Editing a nanobody against a DUF3303 domain-containing protein from Archaea

The target is a DUF3303 domain-containing protein from Archaea, possibly just one domain of it, and the binder is a nanobody of 123 residues. Everything said here about structure and binding was computed, and nothing was measured at the bench.

Target sequence: MRIYVYDVKAEHSSNPRRVKFFKELFGYAYKWKNKEGKTLKGQKLGLVDFYGCDRAGDSAILVQDEHAEVFNAFFKKYKDIVKCRVFVVVEEENI

Starting nanobody: QVQLQESGGGLVQAGGSLRLSCTTSGLILSRYQISWFRQAPGEEREFVGAITWNGRRTDYADSVKGRFTISRDNAKNTFYLQMNSLKTEDTAVYYCAAFEWDVDFGRPKYVYWGQGTQVTVSS

In silico complex, binder last:
Amino acid sequence: MRIYVYDVKAEHSSNPRRVKFFKELFGYAYKWKNKEGKTLKGQKLGLVDFYGCDRAGDSAILVQDEHAEVFNAFFKKYKDIVKCRVFVVVEEENI
Amino acid sequence: QVQLQESGGGLVQAGGSLRLSCTTSGLILSRYQISWFRQAPGEEREFVGAITWNGRRTDYADSVKGRFTISRDNAKNTFYLQMNSLKTEDTAVYYCAAFEWDVDFGRPKYVYWGQGTQVTVSS
């Protein structure tokens, strides 16, 4: 298991790609109308929910080793605006 | 070679129940979300529901919520659609589909489809 600890770089706090980063990582809710004009609701899954990952905090994600390649590629895609540190978890202790 | 195959379709009376199966082969199940779709004659294919690889998240169309349940058996590489309180408007060909995450586009991508199984609900 790995923990991904990330933060948006301070110089990019207003970068429009910040919204795209969060939408892709965590998903978002949306509405649309069908052919009959009825308002429908939907949800777009983010990367975290798609693989069923746990959050370890506001900016920390627990990722199973078999999903590390996709998460590494995701954070690499956003490396211009997001810094990310990845730690290999040897053991988790309950306190 | 990846294959998805639906089974368990048939004729059932309104108010009845039916269980569909989607058997997968050649998939790395930890990389895929499985979804169910349906298509009635003359209609477009519509989303029914989806389940994540670990089973922690399910999502359903409003038209089936509370009546249909998706589950999975990883040991059998099989996904289920339990359909209860069936209505005549549930009559359709039911499809399973597998999605993987597309990092470049930042969204799931449908990668594999089954051939479909017919469900007919009579009044």
């Amino acid at each position: 298991m790995r923990i991904y600890v990330y933060d948006v770089k301070a110089e990019h706090s207003s970068n429009p790609r910040r919204v795209k980063f969060f939408k892709e990582l965590f998903g978002y809710a949306y509405k649309w109308k069908n052919k009959e004009g009825k308002t429908l609701k939907g949800q777009k899954l983010g990367l975290v929910d798609f693989y069923g990952c746990d959050r370890a905090g506001d900016s920390a994600i627990l990722v199973q080793d078999e999903h590390a390649e996709v998460f590494n590629a995701f954070f690499k895609k956003y490396k211009d605006i997001v810094k990310c540190r990845v730690f290999v978890v040897v053991e988790e202790e309950n306190i | 070679q990846v294959q998805l195959q639906e089974s368990g379709g048939g004729l059932v009376q309104a108010g009845g129940s039916l269980r569909l199966s989607c058997t997968t082969s050649g998939l790395i199940l930890s990389r895929y979300q499985i979804s169910w779709f349906r298509q009635a004659p003359g209609e477009e294919r519509e989303f029914v529901g989806a389940i994540t690889w670990n089973g922690r998240r399910t999502d359903y169309a409003d038209s089936v919520k509370g009546r249909f349940t998706i589950s999975r058996d990883n040991a059998k590489n099989t996904f289920y659609l339990q359909m209860n309180s069936l209505k005549t408007e549930d009559t359709a060909v039911y499809y399973c589909a597998a999605f993987e995450w597309d990092v470049d586009f930042g969204r799931p991508k449908y990668v594999y489809w089954g051939q479909g199984t017919q469900v007919t609900v009579s009044s």

Nanobody residues are numbered straight along the chain, not by an antibody scheme. In the starting model, all three CDR loops met a surface centered on the target's Phe50. Trp101 in CDR3 was the broadest contact, lying against the target's Leu45, Gly46, Leu47, Phe50, Tyr51 and Val70. Around it, Gln33 of CDR1 and Phe99 and Pro108 of CDR3 also packed on Phe50. Val103 sat against the target's Ala73 and Phe74, and the backbones of Val103 and Asp104 hydrogen-bonded to its Lys77. In CDR2, Trp53 and Asn54 bonded through their side chains to the backbones of the target's Tyr51 and Gly52, while Arg56 and Arg57 formed salt bridges with its Asp54 and Asp49. The backbone of Ser30 bonded to the target's His67.

The first candidate carried three edits: Trp53→Leu, Asn54→Asp and Phe99→Leu. With them installed, the nanobody was predicted to be a superior binder, and it became the template. Trp53 had packed on the target's Tyr51 and His67; Leu53 only grazed His67. Asp54 exchanged a hydrogen bond to Gly52 for packing against it, and Leu99 stayed on Phe50. Since contacts were mostly given up, they don't explain the gain, nor does this candidate show which edit earned it.

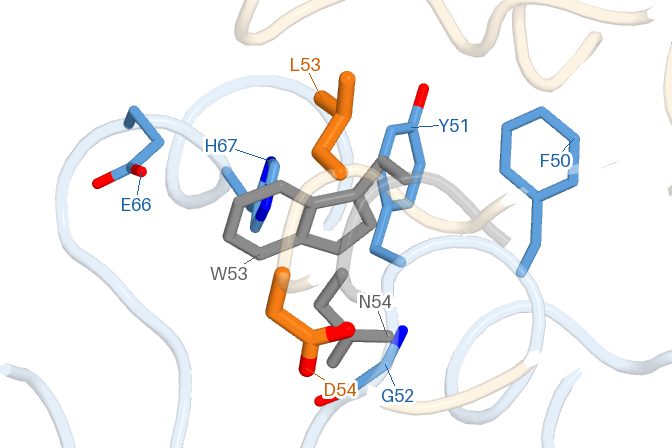
Trp53→Leu and Asn54→Asp near the target's Phe50, Tyr51, Gly52, Glu66 and His67, with old side chains in gray, new ones in orange and target residues in blue. Throughout, dashed lines are the polar contacts of just the one model drawn; only those that persist from model to model count as bonds in the text.

The next candidate put the aromatic ring back with Leu99→Phe. The modeled complex suggested that this edit loosened binding relative to the template, which stayed as it was. Both side chains packed on the target's Phe50, though the nanobody's Asp54 lost its packing on Gly52. The likely reading is that the smaller leucine suits this spot better, so Phe99→Leu probably helped the previous candidate.

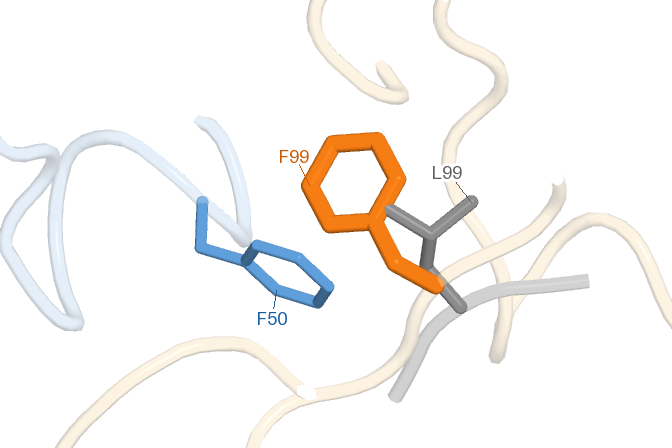
Leu99→Phe beside the target's Phe50.

Another candidate combined Ser30→Tyr, Leu53→Lys and Gly106→Val. Binding under these edits was predicted to be severely impaired, and the template was kept. In the template, Ser30 packed on the target's Glu66 and its backbone bonded to His67, while Leu53 and Gly106 made only slight contacts. The model gave no dependable placement for the new side chains, so the blame can't be assigned. Bulky tyrosine in place of small serine is one plausible cause.

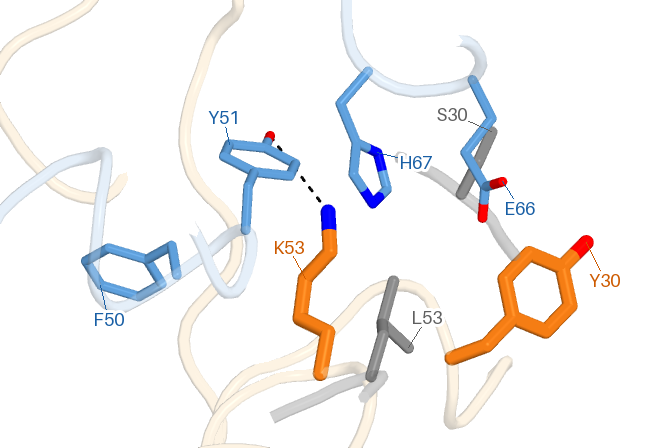
Ser30→Tyr and Leu53→Lys near the target's Phe50, Tyr51, Glu66 and His67.

Then came Arg31→Lys, Leu99→Trp and Asp104→Ser together. This candidate was expected to hold the target more loosely than the template, which again stood. Lys31, like Arg31, sat at the fringe of the contact. Trp99 still packed on the target's Phe50, and the backbone of residue 104 still bonded to Lys77. With the listed contacts so well kept, one possible cause is the loss of Asp104's negative charge near the positive Lys77, but the three edits weren't separated.

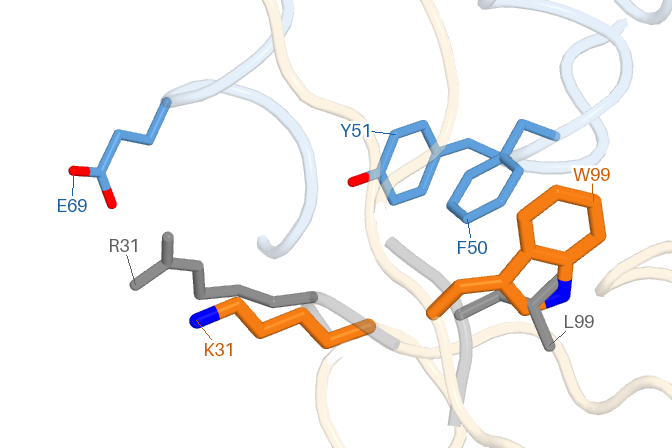
Arg31→Lys and Leu99→Trp near the target's Phe50, Tyr51 and Glu69.

The following candidate changed Leu53→Ser, Arg56→Trp and Trp101→Leu. These edits were predicted to leave the nanobody's hold on the target far looser, and they were not carried forward. In the template, Arg56 paired with the target's Asp54, and Trp101 covered the stretch from Leu45 to Tyr51 along with Val70. None of the replacements was placed reliably. Leucine is much smaller than tryptophan and could hardly cover the same area, which may account for part of the loss.

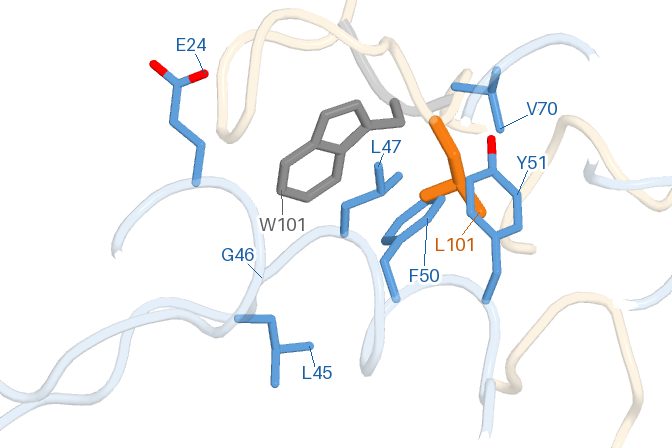
Trp101→Leu, laid onto the earlier design's pose, near the target's Glu24, Leu45, Gly46, Leu47, Phe50, Tyr51 and Val70.

Next was a single edit in CDR3, Tyr110→Pro. With proline installed, the nanobody was predicted to be a better binder, and this candidate became the new template. Neither side chain had a steady contact with the target. Elsewhere, Thr52 now packed on the target's Leu45, while Trp101 lost that residue, the nanobody's Asp54 left Gly52, and Arg56 lost its salt bridge. On balance that is no richer a set of contacts, so the improvement remains unexplained.

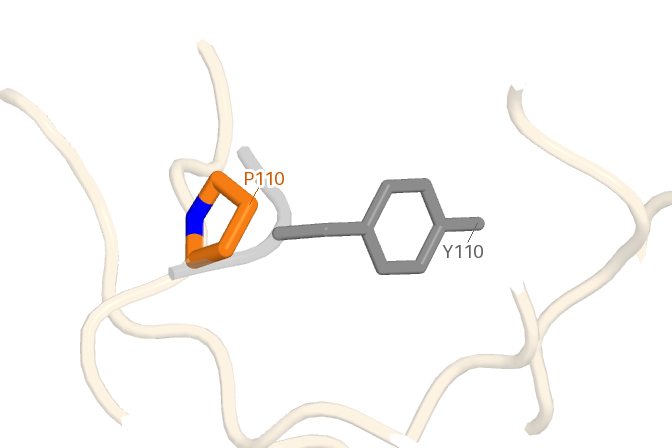
Tyr110→Pro, with no target residue close enough to be drawn.

A CDR1 edit and two CDR2 edits followed: Ser30→Asn, Thr52→Asp and Arg57→Ile. The modeled complex suggested weaker binding than the template's, so the template was unchanged. Asn30 kept the hydrogen bonds to the target's Glu66 and His67. Ile57 packed on Leu45 and Asp49 but gave up the salt bridge to Asp49. Asp52 lost Thr52's packing on Leu45 and came near Asp49 instead; two negative charges in proximity would be unfavorable, though the edits were tested only as a group here.

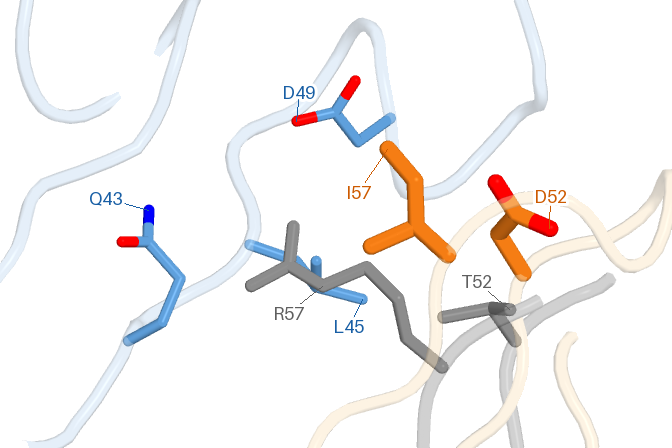
Thr52→Asp and Arg57→Ile near the target's Gln43, Leu45 and Asp49.

Three CDR3 positions changed in the next candidate: Glu100→Gln, Gly106→Ala and Pro108→Leu. Binding was predicted to be impaired by a wide margin, and the template stayed. There, Pro108 packed on the target's Phe50, Glu100 lightly touched Phe50 and Tyr51, and Gly106 lay near Glu24 and Lys77. The new side chains had no trustworthy positions, so the contacts can't say which substitution did the damage.

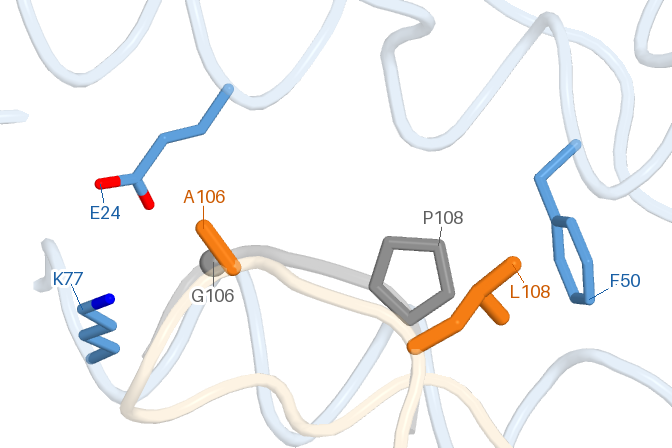
Gly106→Ala and Pro108→Leu near the target's Glu24, Phe50 and Lys77.

Gln33→Ile, Thr52→Leu and Trp101→His were then tried together. This candidate was expected to bind the target much more loosely, and the template held its place. Gln33 had packed on the target's Phe50, Thr52 on Leu45, and Trp101 on Gly46, Leu47, Phe50, Tyr51 and Val70. No replacement was confidently placed. Histidine is smaller and more polar than tryptophan, a plausible handicap on this largely nonpolar surface, but its share of the loss is unknown.

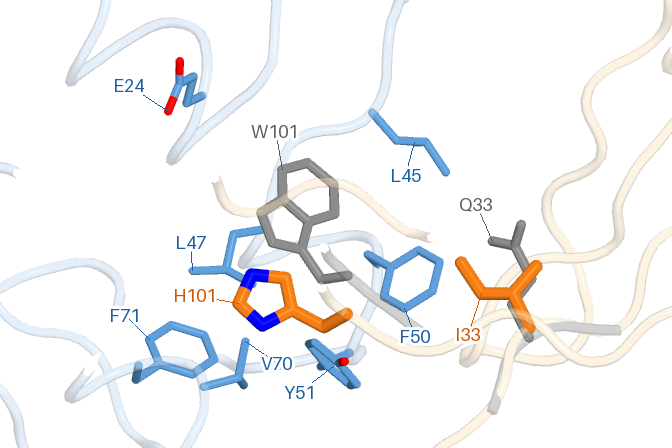
Gln33→Ile and Trp101→His, laid onto the earlier design's pose, near the target's Glu24, Leu45, Leu47, Phe50, Tyr51, Val70 and Phe71.

Attention moved to Val103 with the lone edit Val103→Pro. It was predicted to leave the hold on the target far looser than the template's, and it was dropped. Valine had packed on the target's Ala73, Phe74 and Lys77; proline reached only Ala73, although the backbone hydrogen bond to Lys77 survived. Thr52 also lost its contact with Leu45. The reduced packing at 103 probably mattered, since the backbone bond alone did not preserve binding.

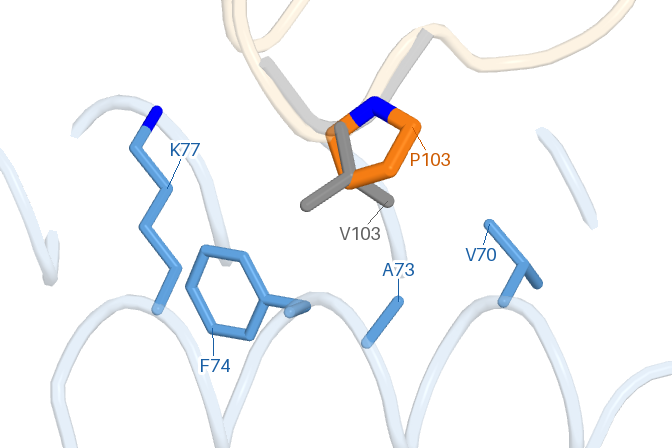
Val103→Pro near the target's Val70, Ala73, Phe74 and Lys77.

The same position was tested again with Val103→Ala. With alanine installed, the nanobody was predicted to be an inferior binder, and the template remained. Alanine kept the backbone hydrogen bond to the target's Lys77 but lost all the side-chain packing on Ala73, Phe74 and Lys77. The nanobody's Asp54 regained contact with Gly52, evidently without making up the difference. Alanine is probably too small to fill the space valine occupied.

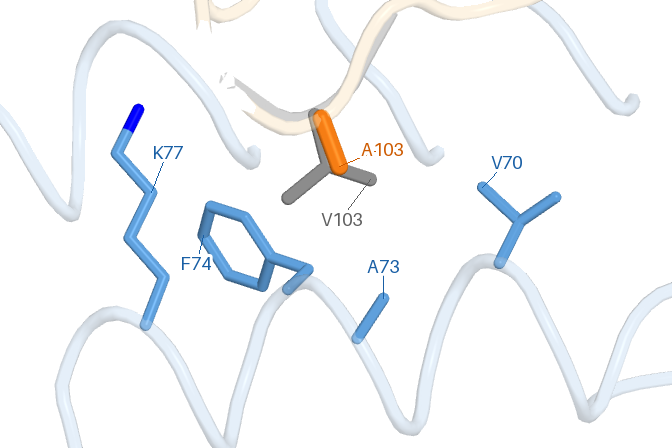
Val103→Ala near the target's Val70, Ala73, Phe74 and Lys77.

Arg57→Ile, seen earlier in a group, was now made alone. The modeled complex suggested that it left binding about the same as the template's, and the template was retained. The salt bridge to the target's Asp49 disappeared, while isoleucine packed on both Leu45 and Asp49. Nonpolar contact may have offset the lost charge pairing. The result also suggests that this edit was not the main fault in the earlier group.

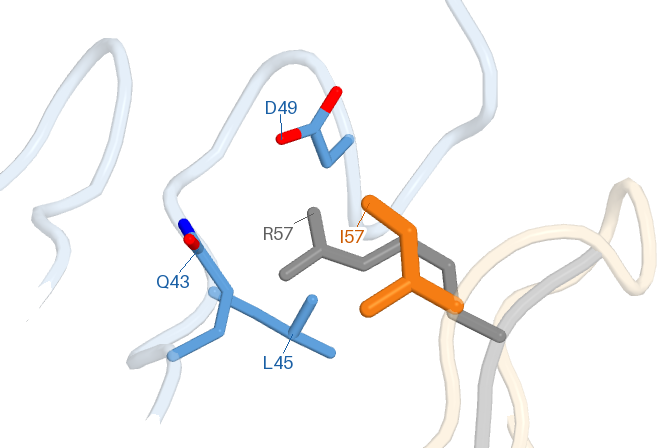
Arg57→Ile near the target's Gln43, Leu45 and Asp49.

In CDR2, the next candidate had Leu53→Phe. Binding was predicted to be essentially preserved, and the template did not change. By this point Leu53 packed on the target's Phe50 and Tyr51; phenylalanine packed on Tyr51 and His67 instead. One nonpolar side chain seems to have done about as well as the other, each using a slightly different set of neighbors.

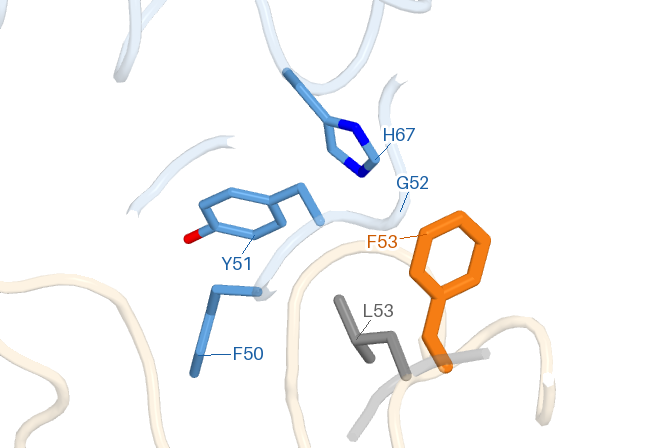
Leu53→Phe near the target's Phe50, Tyr51, Gly52 and His67.

Glu100→Val came next, again as a single edit. This candidate was expected to bind the target more tightly, and it became the template. Both side chains only skimmed the target's Phe50 and Tyr51, but a nonpolar valine probably suits those aromatic neighbors better than a charged glutamate. Elsewhere, the nanobody's Asp54 packed on Gly52 again and Arg56 recovered its salt bridge with the target's Asp54, while Thr52 lost Leu45.

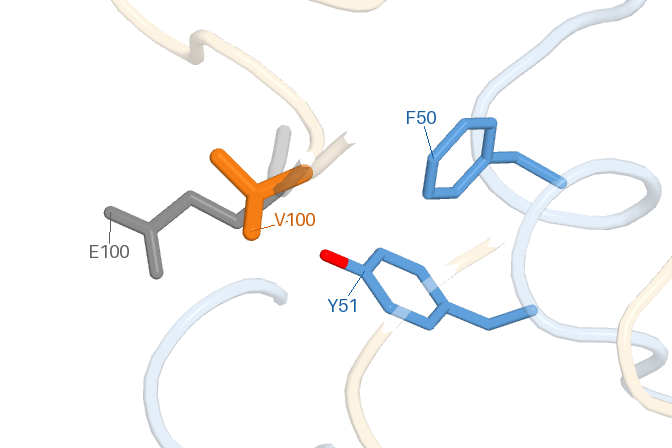
Glu100→Val near the target's Phe50 and Tyr51.

The candidate after that carried Pro108→Thr. The edit was predicted to leave the nanobody's hold looser, and the template was kept. Threonine still packed on the target's Phe50, and Leu53 now reached that residue too. Against this, Leu99 lost its packing on Phe50, and the backbone of Trp101 lost its hydrogen bond to Tyr51. Threonine's greater polarity may make it a poorer partner for the aromatic ring.

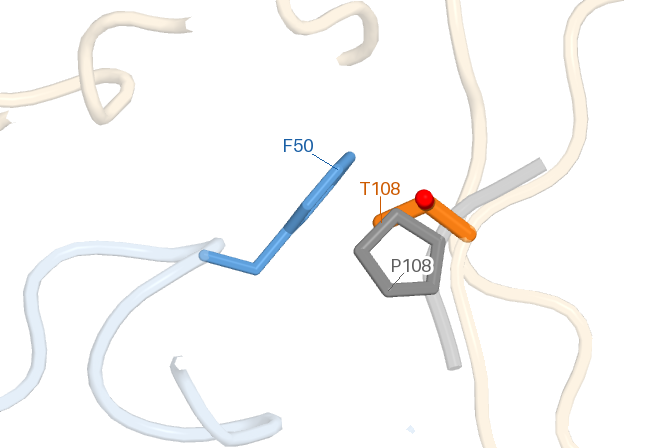
Pro108→Thr beside the target's Phe50.

Asp54→Tyr, in the nanobody's CDR2, was the next edit. With tyrosine installed, the nanobody was predicted to be an equivalent binder, and the template stood. Tyr54 packed on the target's Gly52 just as Asp54 had, and the side chain of Arg56 gained a hydrogen bond to Gly52's backbone. Apparently neither the negative charge nor the smaller size of aspartate is essential here.

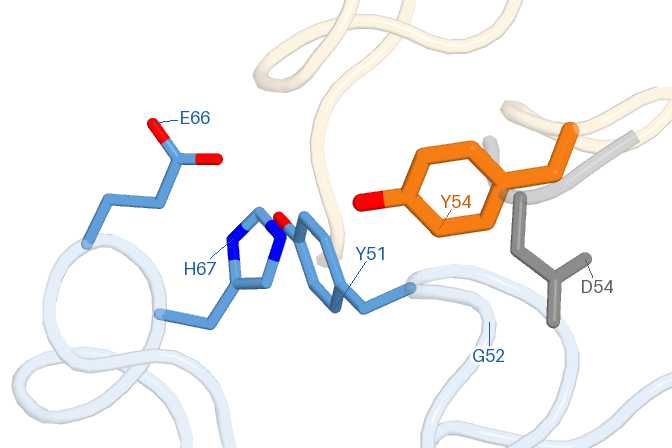
Asp54→Tyr near the target's Tyr51, Gly52, Glu66 and His67.

In CDR1, one candidate tested Gln33→Tyr. The modeled complex suggested looser binding than the template's, so the edit was not adopted. Tyrosine packed on the target's Leu45 as well as Phe50, whereas glutamine had packed on Phe50 alone. Arg56, however, lost its salt bridge with the target's Asp54. The larger ring may disturb the surrounding fit, and the extra contact did not translate into a predicted gain.

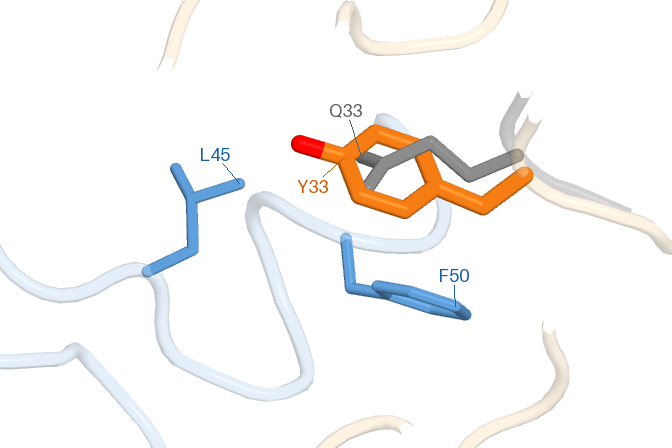
Gln33→Tyr near the target's Leu45 and Phe50.

Position 100 was revisited with Val100→Phe. Binding was predicted to be impaired, and valine stayed in the template. Phenylalanine made the same light contact with the target's Phe50 and Tyr51 as valine had. The added bulk brought no new steady contact, and it may simply be too large for the site.

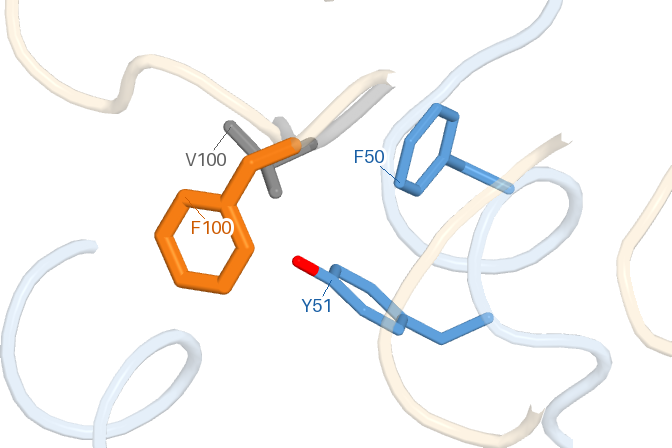
Val100→Phe near the target's Phe50 and Tyr51.

One further candidate joined Leu99→Tyr, Val100→Phe and Asp104→Arg. It was expected to bind the target far more loosely, and the template was left in place. Tyr99 still packed on the target's Phe50, Phe100 still only brushed Phe50 and Tyr51, and the backbone of residue 104 still bonded to Lys77. Ser30 lost its backbone bond to His67. Val100→Phe was already unfavorable alone; Arg104 may have added to the loss by placing a positive charge near Lys77.

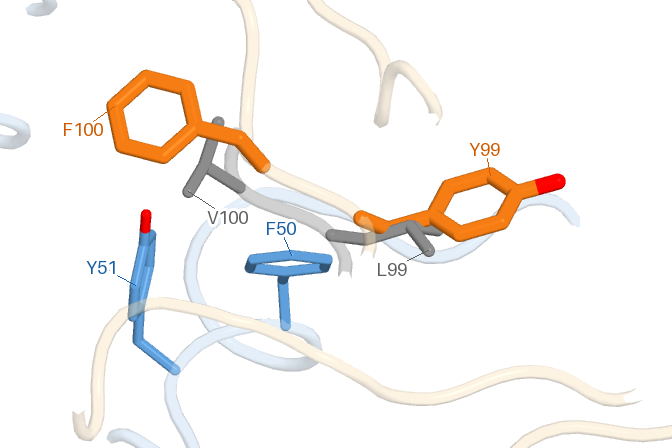
Leu99→Tyr and Val100→Phe near the target's Phe50 and Tyr51.

No more edits were tried, so the best design overall is the template set by Glu100→Val. It differs from the starting nanobody by Trp53→Leu, Asn54→Asp, Phe99→Leu, Glu100→Val and Tyr110→Pro, and its binding is predicted to be far better. Confidence in its modeled interface is only moderate.

Best design: QVQLQESGGGLVQAGGSLRLSCTTSGLILSRYQISWFRQAPGEEREFVGAITLDGRRTDYADSVKGRFTISRDNAKNTFYLQMNSLKTEDTAVYYCAALVWDVDFGRPKPVYWGQGTQVTVSS

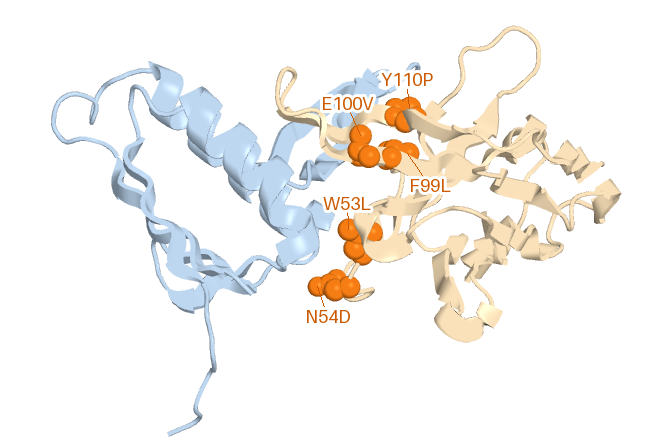
The whole final complex, with the target in pale blue, the binder in pale orange, and side chains that differ from the start as orange spheres.

What this target seems to want is a mostly nonpolar CDR3 surface around its Phe50, with polar contacts at the edges. The predictions favor keeping Trp101 as the broad central contact, though its replacements were tried only alongside other edits. The evidence is firmer for Val103, where proline and alanine each did worse alone: a side chain that packs on Ala73 and Phe74 is wanted as well as the backbone bond to Lys77. Leucine is favored over phenylalanine at 99, and proline over threonine at 108. At 100, a small nonpolar valine is preferred to either glutamate or bulky phenylalanine. Gln33 is best left alone, as tyrosine there was unfavorable.

CDR2 looks more forgiving. Position 53 accepted leucine or phenylalanine, 54 accepted aspartate or tyrosine, and 57 accepted arginine or isoleucine, each with little predicted change. Pro110 is favored for reasons the contacts don't reveal.

The predictions also advise against trimming Val103 or adding bulk at 100. More tentatively, because the edits came in groups, they caution against tyrosine at 30, aspartate at 52 near the target's Asp49, and loss or reversal of the negative charge at 104 near Lys77. Contact counts alone are a poor guide here: some candidates kept or gained contacts and were still predicted to bind less well.